# Shaping a minibinder against an ACB domain-containing protein

A leucine in a loop stands out among the lysines and tyrosines of this site on the target, a eukaryotic ACB domain-containing protein. Facing it is a 66-residue minibinder. All structures and outcomes here are computed predictions, not laboratory measurements.

Target sequence: MAQNFELAAEEVKSFVDKLNDQTKLQIYGLYKQATVGDVNIGKPGILDQKGRAKWDAWNANKGKSTEQAKTEYVQVVKANAPADIAKNL

Starting binder: MSLKEEIKKLSFEEQVSIYKILIKRRDEIEDLIFFTKDGKIKKILKEEYDVVRYIIVKFDEVIEEN

At the start, binder helix 2 supplies most contacts. Its Y19, I23 and R26 meet the target loop at L47 and D48, its D27 and E30 pair with target K54, and its F34 rests against target V12, K13 and Y31.

Each variant changes the incumbent, the best binder so far, and is compared with it. Changes carry forward only when the variant ranks higher.

## The end of helix 2

What does F35→M do where the binder meets target K13?

Result: The variant ranks higher and becomes the incumbent. Methionine keeps the contact with target K13, while binder E30 gains packing against target Y28 and a salt bridge to target K32. A flexible side chain may let the helix settle more comfortably.

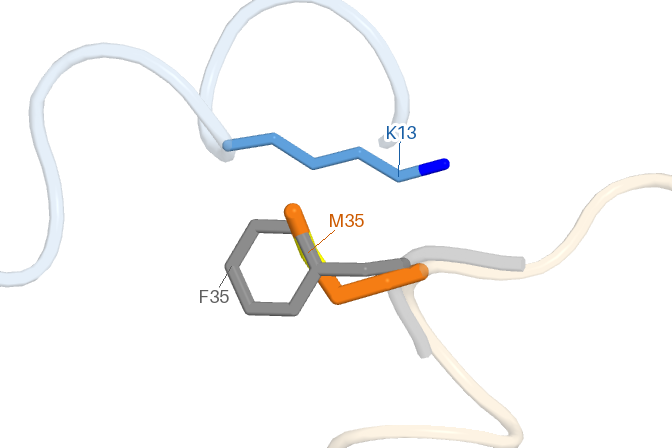
F35→M beside target K13, with the old side chain gray, the new one orange and target residues blue. Only one of the repeated predictions is pictured each time, with dashes for its possible hydrogen bonds; a bond that most other predictions lack is treated as absent in the text.

Next door, how does F34→D fare?

Result: It brings a large predicted loss. The ring's packing against target V12, K13 and Y31 and its backbone hydrogen bond to K13 give way to a glancing contact with that lysine. Binder D27 and E30 also lose contacts. A short, charged group probably suits this nonpolar patch poorly.

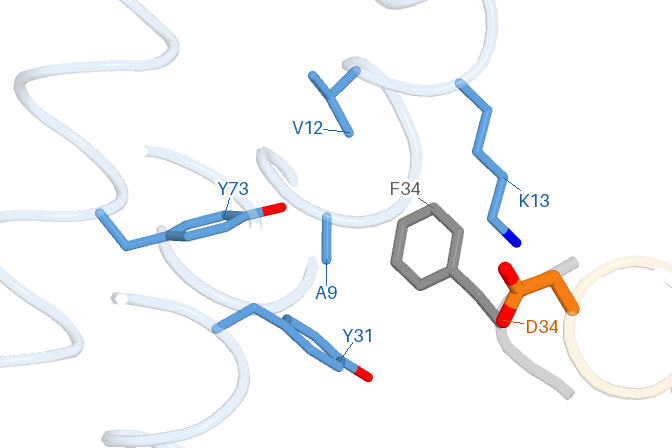
F34→D among target V12, K13 and Y31.

What about the longer acid, F34→E?

Result: The calculation strongly disfavors it. Glutamate also only grazes target K13, and binder E30 again loses target Y28. Extra reach apparently cannot replace the ring's broad surface.

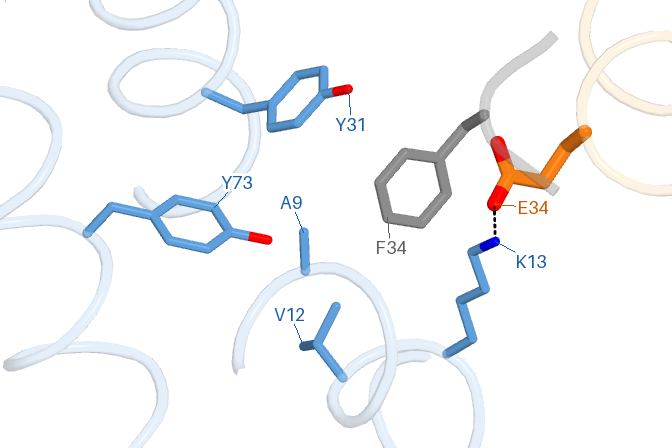
F34→E near target V12, K13 and Y31.

How does the hydrophobic change F34→I compare?

Result: Predicted binding is much weaker. The backbone hydrogen bond to target K13 survives, but packing against target V12, K13 and Y31 disappears. This suggests that shape matters here as well as hydrophobicity.

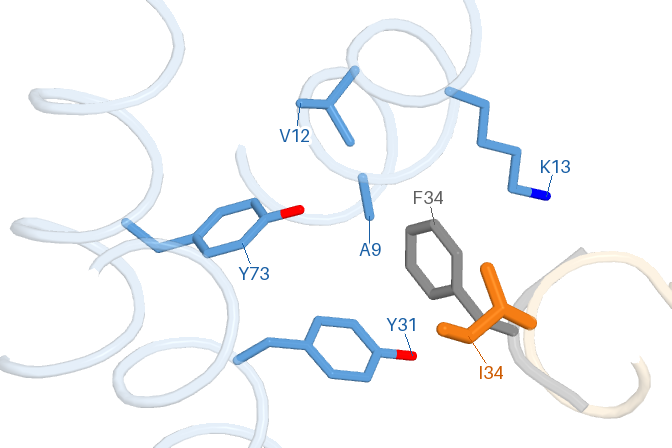
F34→I with target V12, K13 and Y31.

What happens with isoleucine one position along, M35→I?

Result: This variant ranks far lower. Position 35 loses its contact with target K13, and the pose shifts. New contacts form elsewhere, but binder D27 loses its bridge to target K54 and binder E30 loses target Y28. Isoleucine branches close to the backbone, unlike methionine or phenylalanine, which may hinder the fit.

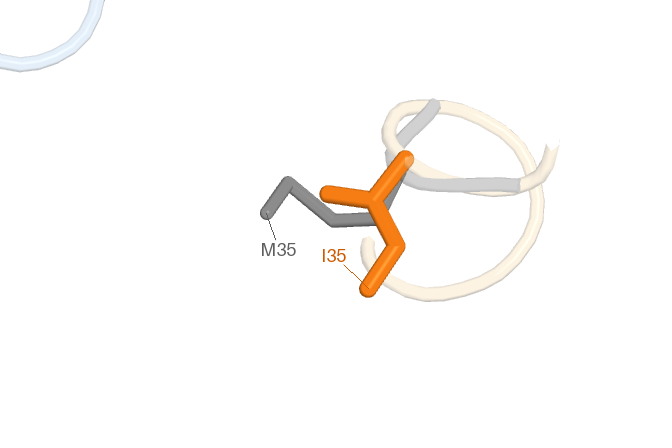
M35→I with the old binder laid onto the new pose and no target residue near enough to draw.

## Along helix 2 and into helix 3

What follows from combining V16→I, I23→R and D27→M in helix 2?

Result: The predicted loss is large, and the binder can no longer be placed reliably. In the incumbent, these positions respectively brush target L47, lie against target D48 and pair with target K54. Methionine cannot form that salt bridge, but no single change can be blamed.

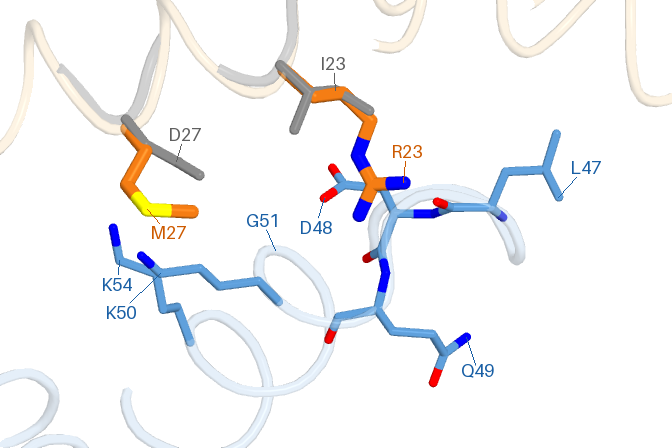
I23→R and D27→M near target L47, D48 and K54, with the variant laid onto the earlier pose.

How does the same helix respond to S17→A, K20→H and I23→L?

Result: The ranking is essentially unchanged, so the incumbent stays. Leucine meets target D48 as isoleucine does, histidine adds a light touch on target L47, and position 17 still has no lasting contact. Binder D27 gains a bridge to target K50, with no net benefit.

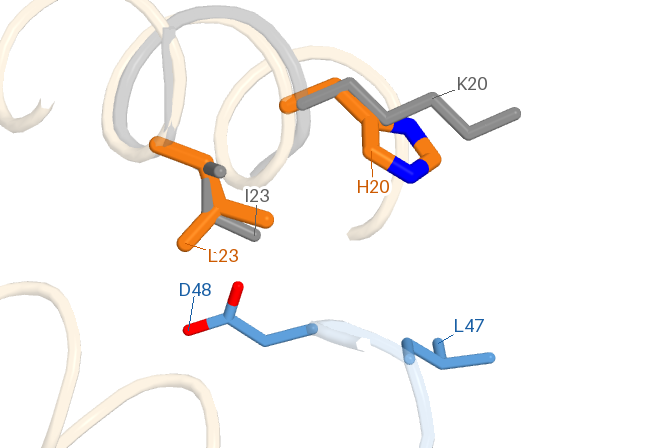
I23→L and K20→H beside target L47 and D48.

What is the effect of E30→Q, F34→N and K37→A together?

Result: The set is heavily disfavored, leaving the pose uncertain. It removes the acid that pairs with target K32 and K54, the ring against target Y31, and the loop lysine that pairs with target E10. The earlier F34 variants suggest that losing the ring could be enough.

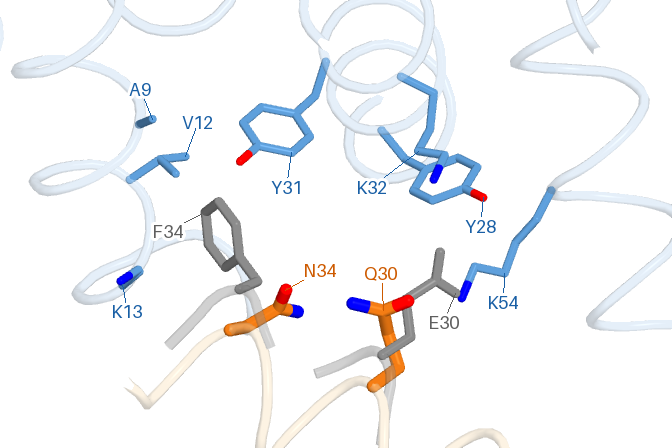
F34→N and E30→Q among target K13, Y28, Y31, K32 and K54.

Where does a variant rank with K37→F in the loop and R53→N and D60→G in helix 3?

Result: It falls far below the incumbent and has no dependable pose. Phenylalanine cannot keep the salt bridge to target E10, while binder R53 and D60 only skim target I41 and G45 beforehand. Glycine may also loosen helix 3, though these effects cannot be separated.

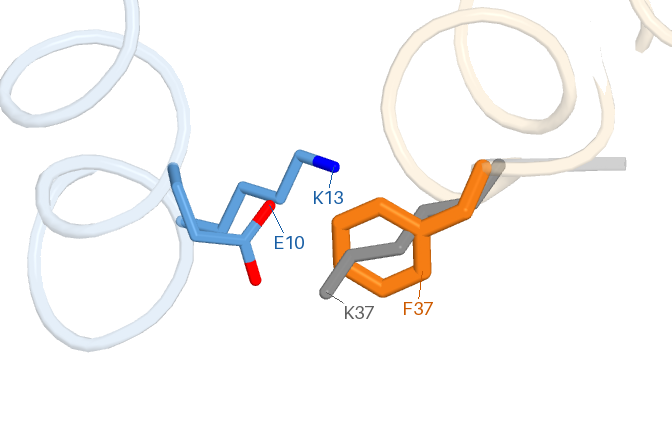
K37→F beside target E10 and K13.

What comes of the conservative pair I23→V and K40→R?

Result: The calculation favors the pair, and both changes carry forward. The smaller valine still sits against target D48, and position 40 in helix 3 has no stable target contact before or after. Binder D60 gains a hydrogen bond to the backbone of target G45, which may help, but it is unclear which change is responsible.

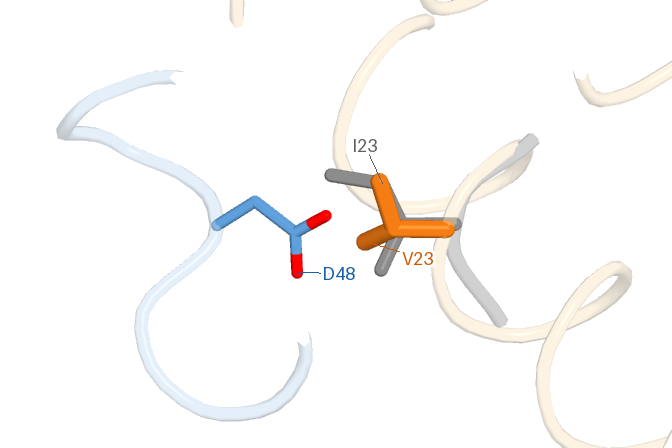
I23→V next to target D48.

How do D27→P and E30→D fare opposite the target's lysines?

Result: Predicted binding is far weaker, with no trustworthy placement. Proline removes a bridge to target K54 and tends to disrupt helices. Aspartate keeps the charge at position 30 but may be too short to span target Y28, K32 and K54. Either could contribute.

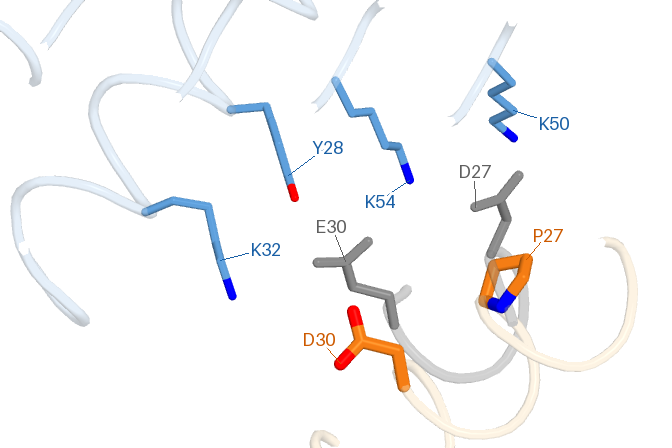
E30→D and D27→P facing target Y28, K32, K50 and K54.

What happens when the loop change K37→N joins E48→Q and V52→A in binder helix 3?

Result: This is a predicted gain, and all three enter the incumbent. Asparagine trades the salt bridge to target E10 for hydrogen bonds to target E10 and K13. Binder K20 gains a hydrogen bond to the backbone of target L47, and binder M35 a backbone hydrogen bond to target K13. Binder positions 48 and 52 have no lasting target contact either way, yet may share the credit.

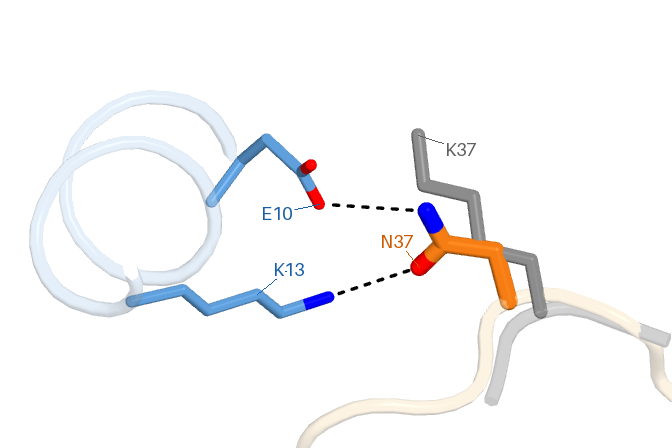
K37→N with target E10 and K13.

## Facing the target's loop

What does R26→A do in the middle of helix 2?

Result: The variant ranks lower. Alanine gives up the salt bridge to target D48, and binder K20 loses its bond to target L47. A new bridge from binder D27 to target K50 apparently does not compensate.

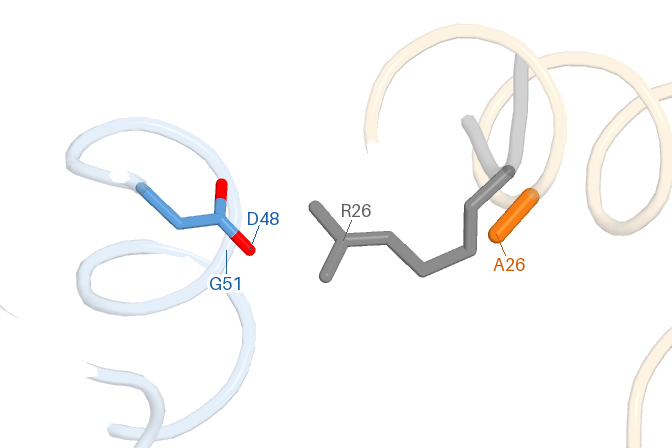
R26→A near target D48 and G51.

How do R53→L and D60→E in helix 3 compare?

Result: The variant is about level with the incumbent and is not kept. Leucine makes less contact with target I41 than arginine does. Glutamate retains the bond to the backbone of target G45 but nears the like charge of target D48, and binder I63 loses target L47. The contacts do not explain why this costs so little.

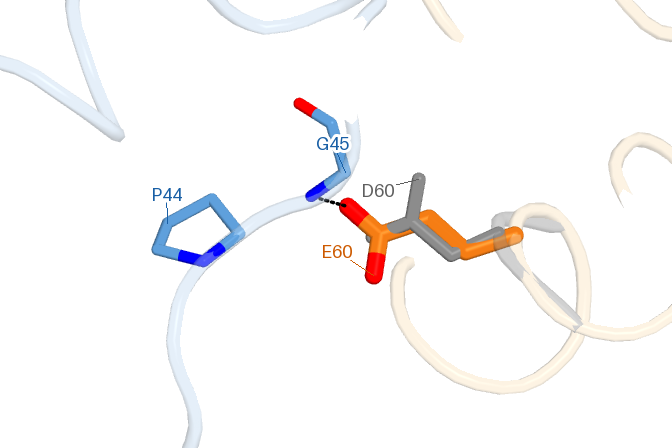
D60→E beside target P44 and G45.

What about V23→K, which puts a positive charge near target D48?

Result: It is strongly disfavored. Lysine keeps valine's contact with target D48 and bonds to the backbone of target L47, but forms no salt bridge. Despite some gains elsewhere, binder Y19, K20 and D60 all lose contacts with the target loop. The long side chain may be disturbing its neighbors.

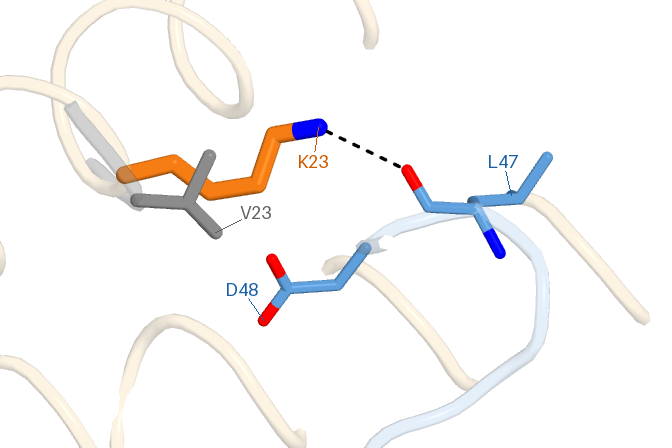
V23→K against target L47 and D48.

## Helix 2 against the target's helices

How does a larger ring, F34→W, fare?

Result: Predicted binding is weaker. Tryptophan preserves the packing against target V12, K13 and Y31 and the backbone hydrogen bond, but exchanges target A9 for target V16. It costs less than the nonaromatic replacements, suggesting a patch suited to a ring of phenylalanine's size.

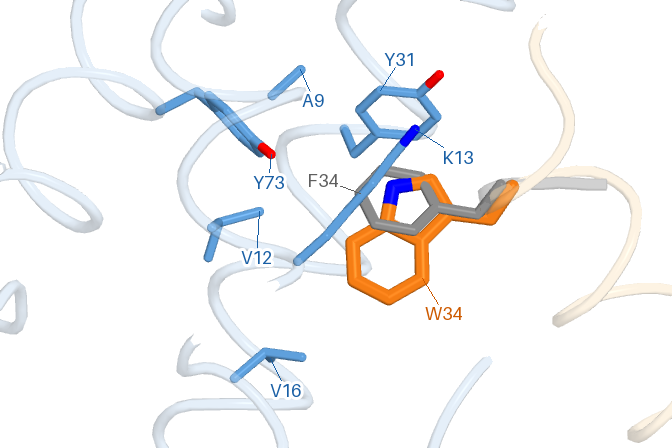
F34→W among target A9, V12, K13, V16 and Y31.

What is the combined effect of R26→I, D27→L and E30→D?

Result: A large predicted loss follows, and the binder's position becomes uncertain. The hydrophobic replacements cannot form the old salt bridges to target D48 and K54, and the acid facing target Y28 and K32 is shortened. Their individual costs are unknown.

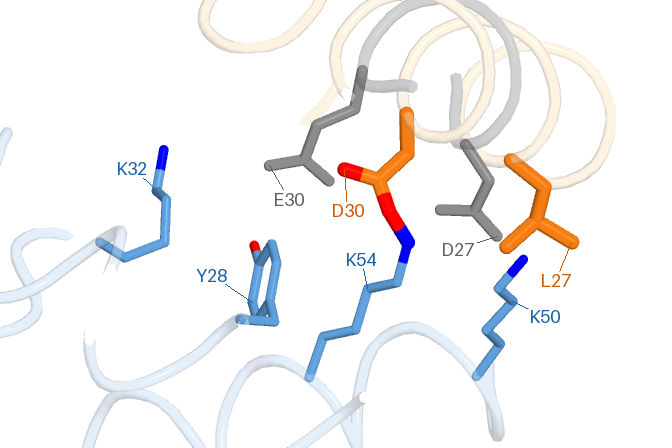
E30→D and D27→L opposite target Y28, K32, K50 and K54.

Where do R26→K, D27→W and F34→M leave the design?

Result: It ranks much lower. Lysine keeps the bridge to target D48. Tryptophan replaces the bridge to target K54 with packing across target D48, K50, G51 and K54, plus a hydrogen bond to that aspartate. Methionine reaches target Y28 and Y31 but loses target A9, V12 and K13. Loss of the F34 ring is a plausible cause, though it is not isolated here.

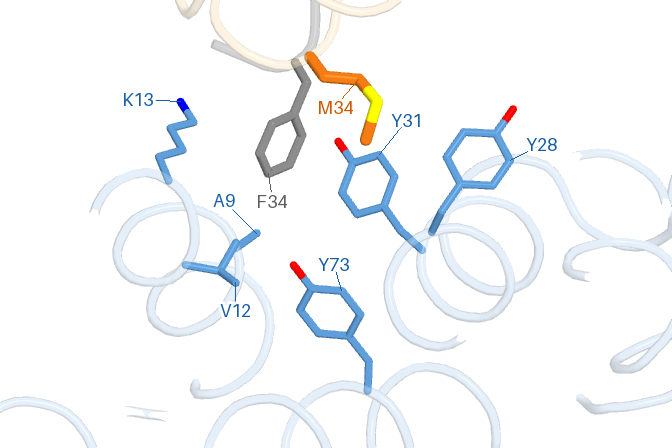
F34→M among target A9, V12, K13, Y28 and Y31.

## The whole interface

The best design overall carries I23→V, F35→M, K37→N, K40→R, E48→Q and V52→A. It ranks far higher than the start, and its interface is predicted with confidence.

Final binder: MSLKEEIKKLSFEEQVSIYKILVKRRDEIEDLIFMTNDGRIKKILKEQYDVARYIIVKFDEVIEEN

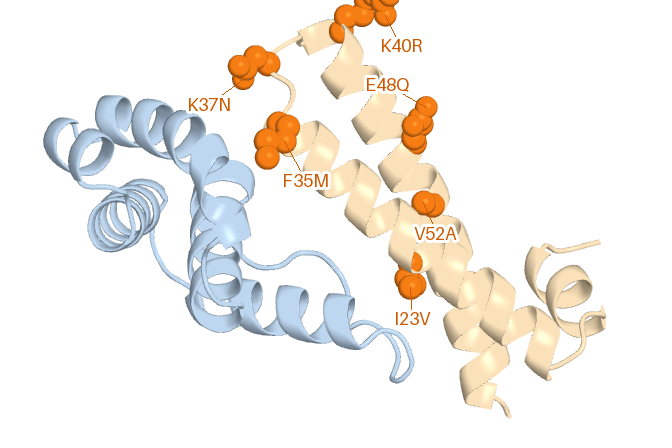
The final complex, with the target pale blue, the binder pale orange and side chains that differ from the start as orange spheres.

The predictions favor an interface carried by binder helix 2, with phenylalanine at position 34 against target A9, V12, K13 and Y31. Beside it they favor flexible methionine at 35 and, as part of a combined change, hydrogen-bonding asparagine at 37.

They also favor matched charges: binder R26 opposite target D48, binder D27 opposite target K54, and binder E30 reaching target Y28, K32 and K54. The evidence for the two acids is less direct, since neither is changed alone. At the target loop, a compact nonpolar residue fits binder position 23, while binder Y19 and I63 cover target L47 and binder K20, D60 and E64 bond to the loop's backbone.

By these predictions, the changes to avoid are replacing or enlarging the ring at binder position 34, isoleucine at 35, a long positive side chain at 23, and stripping the charges from the middle of helix 2.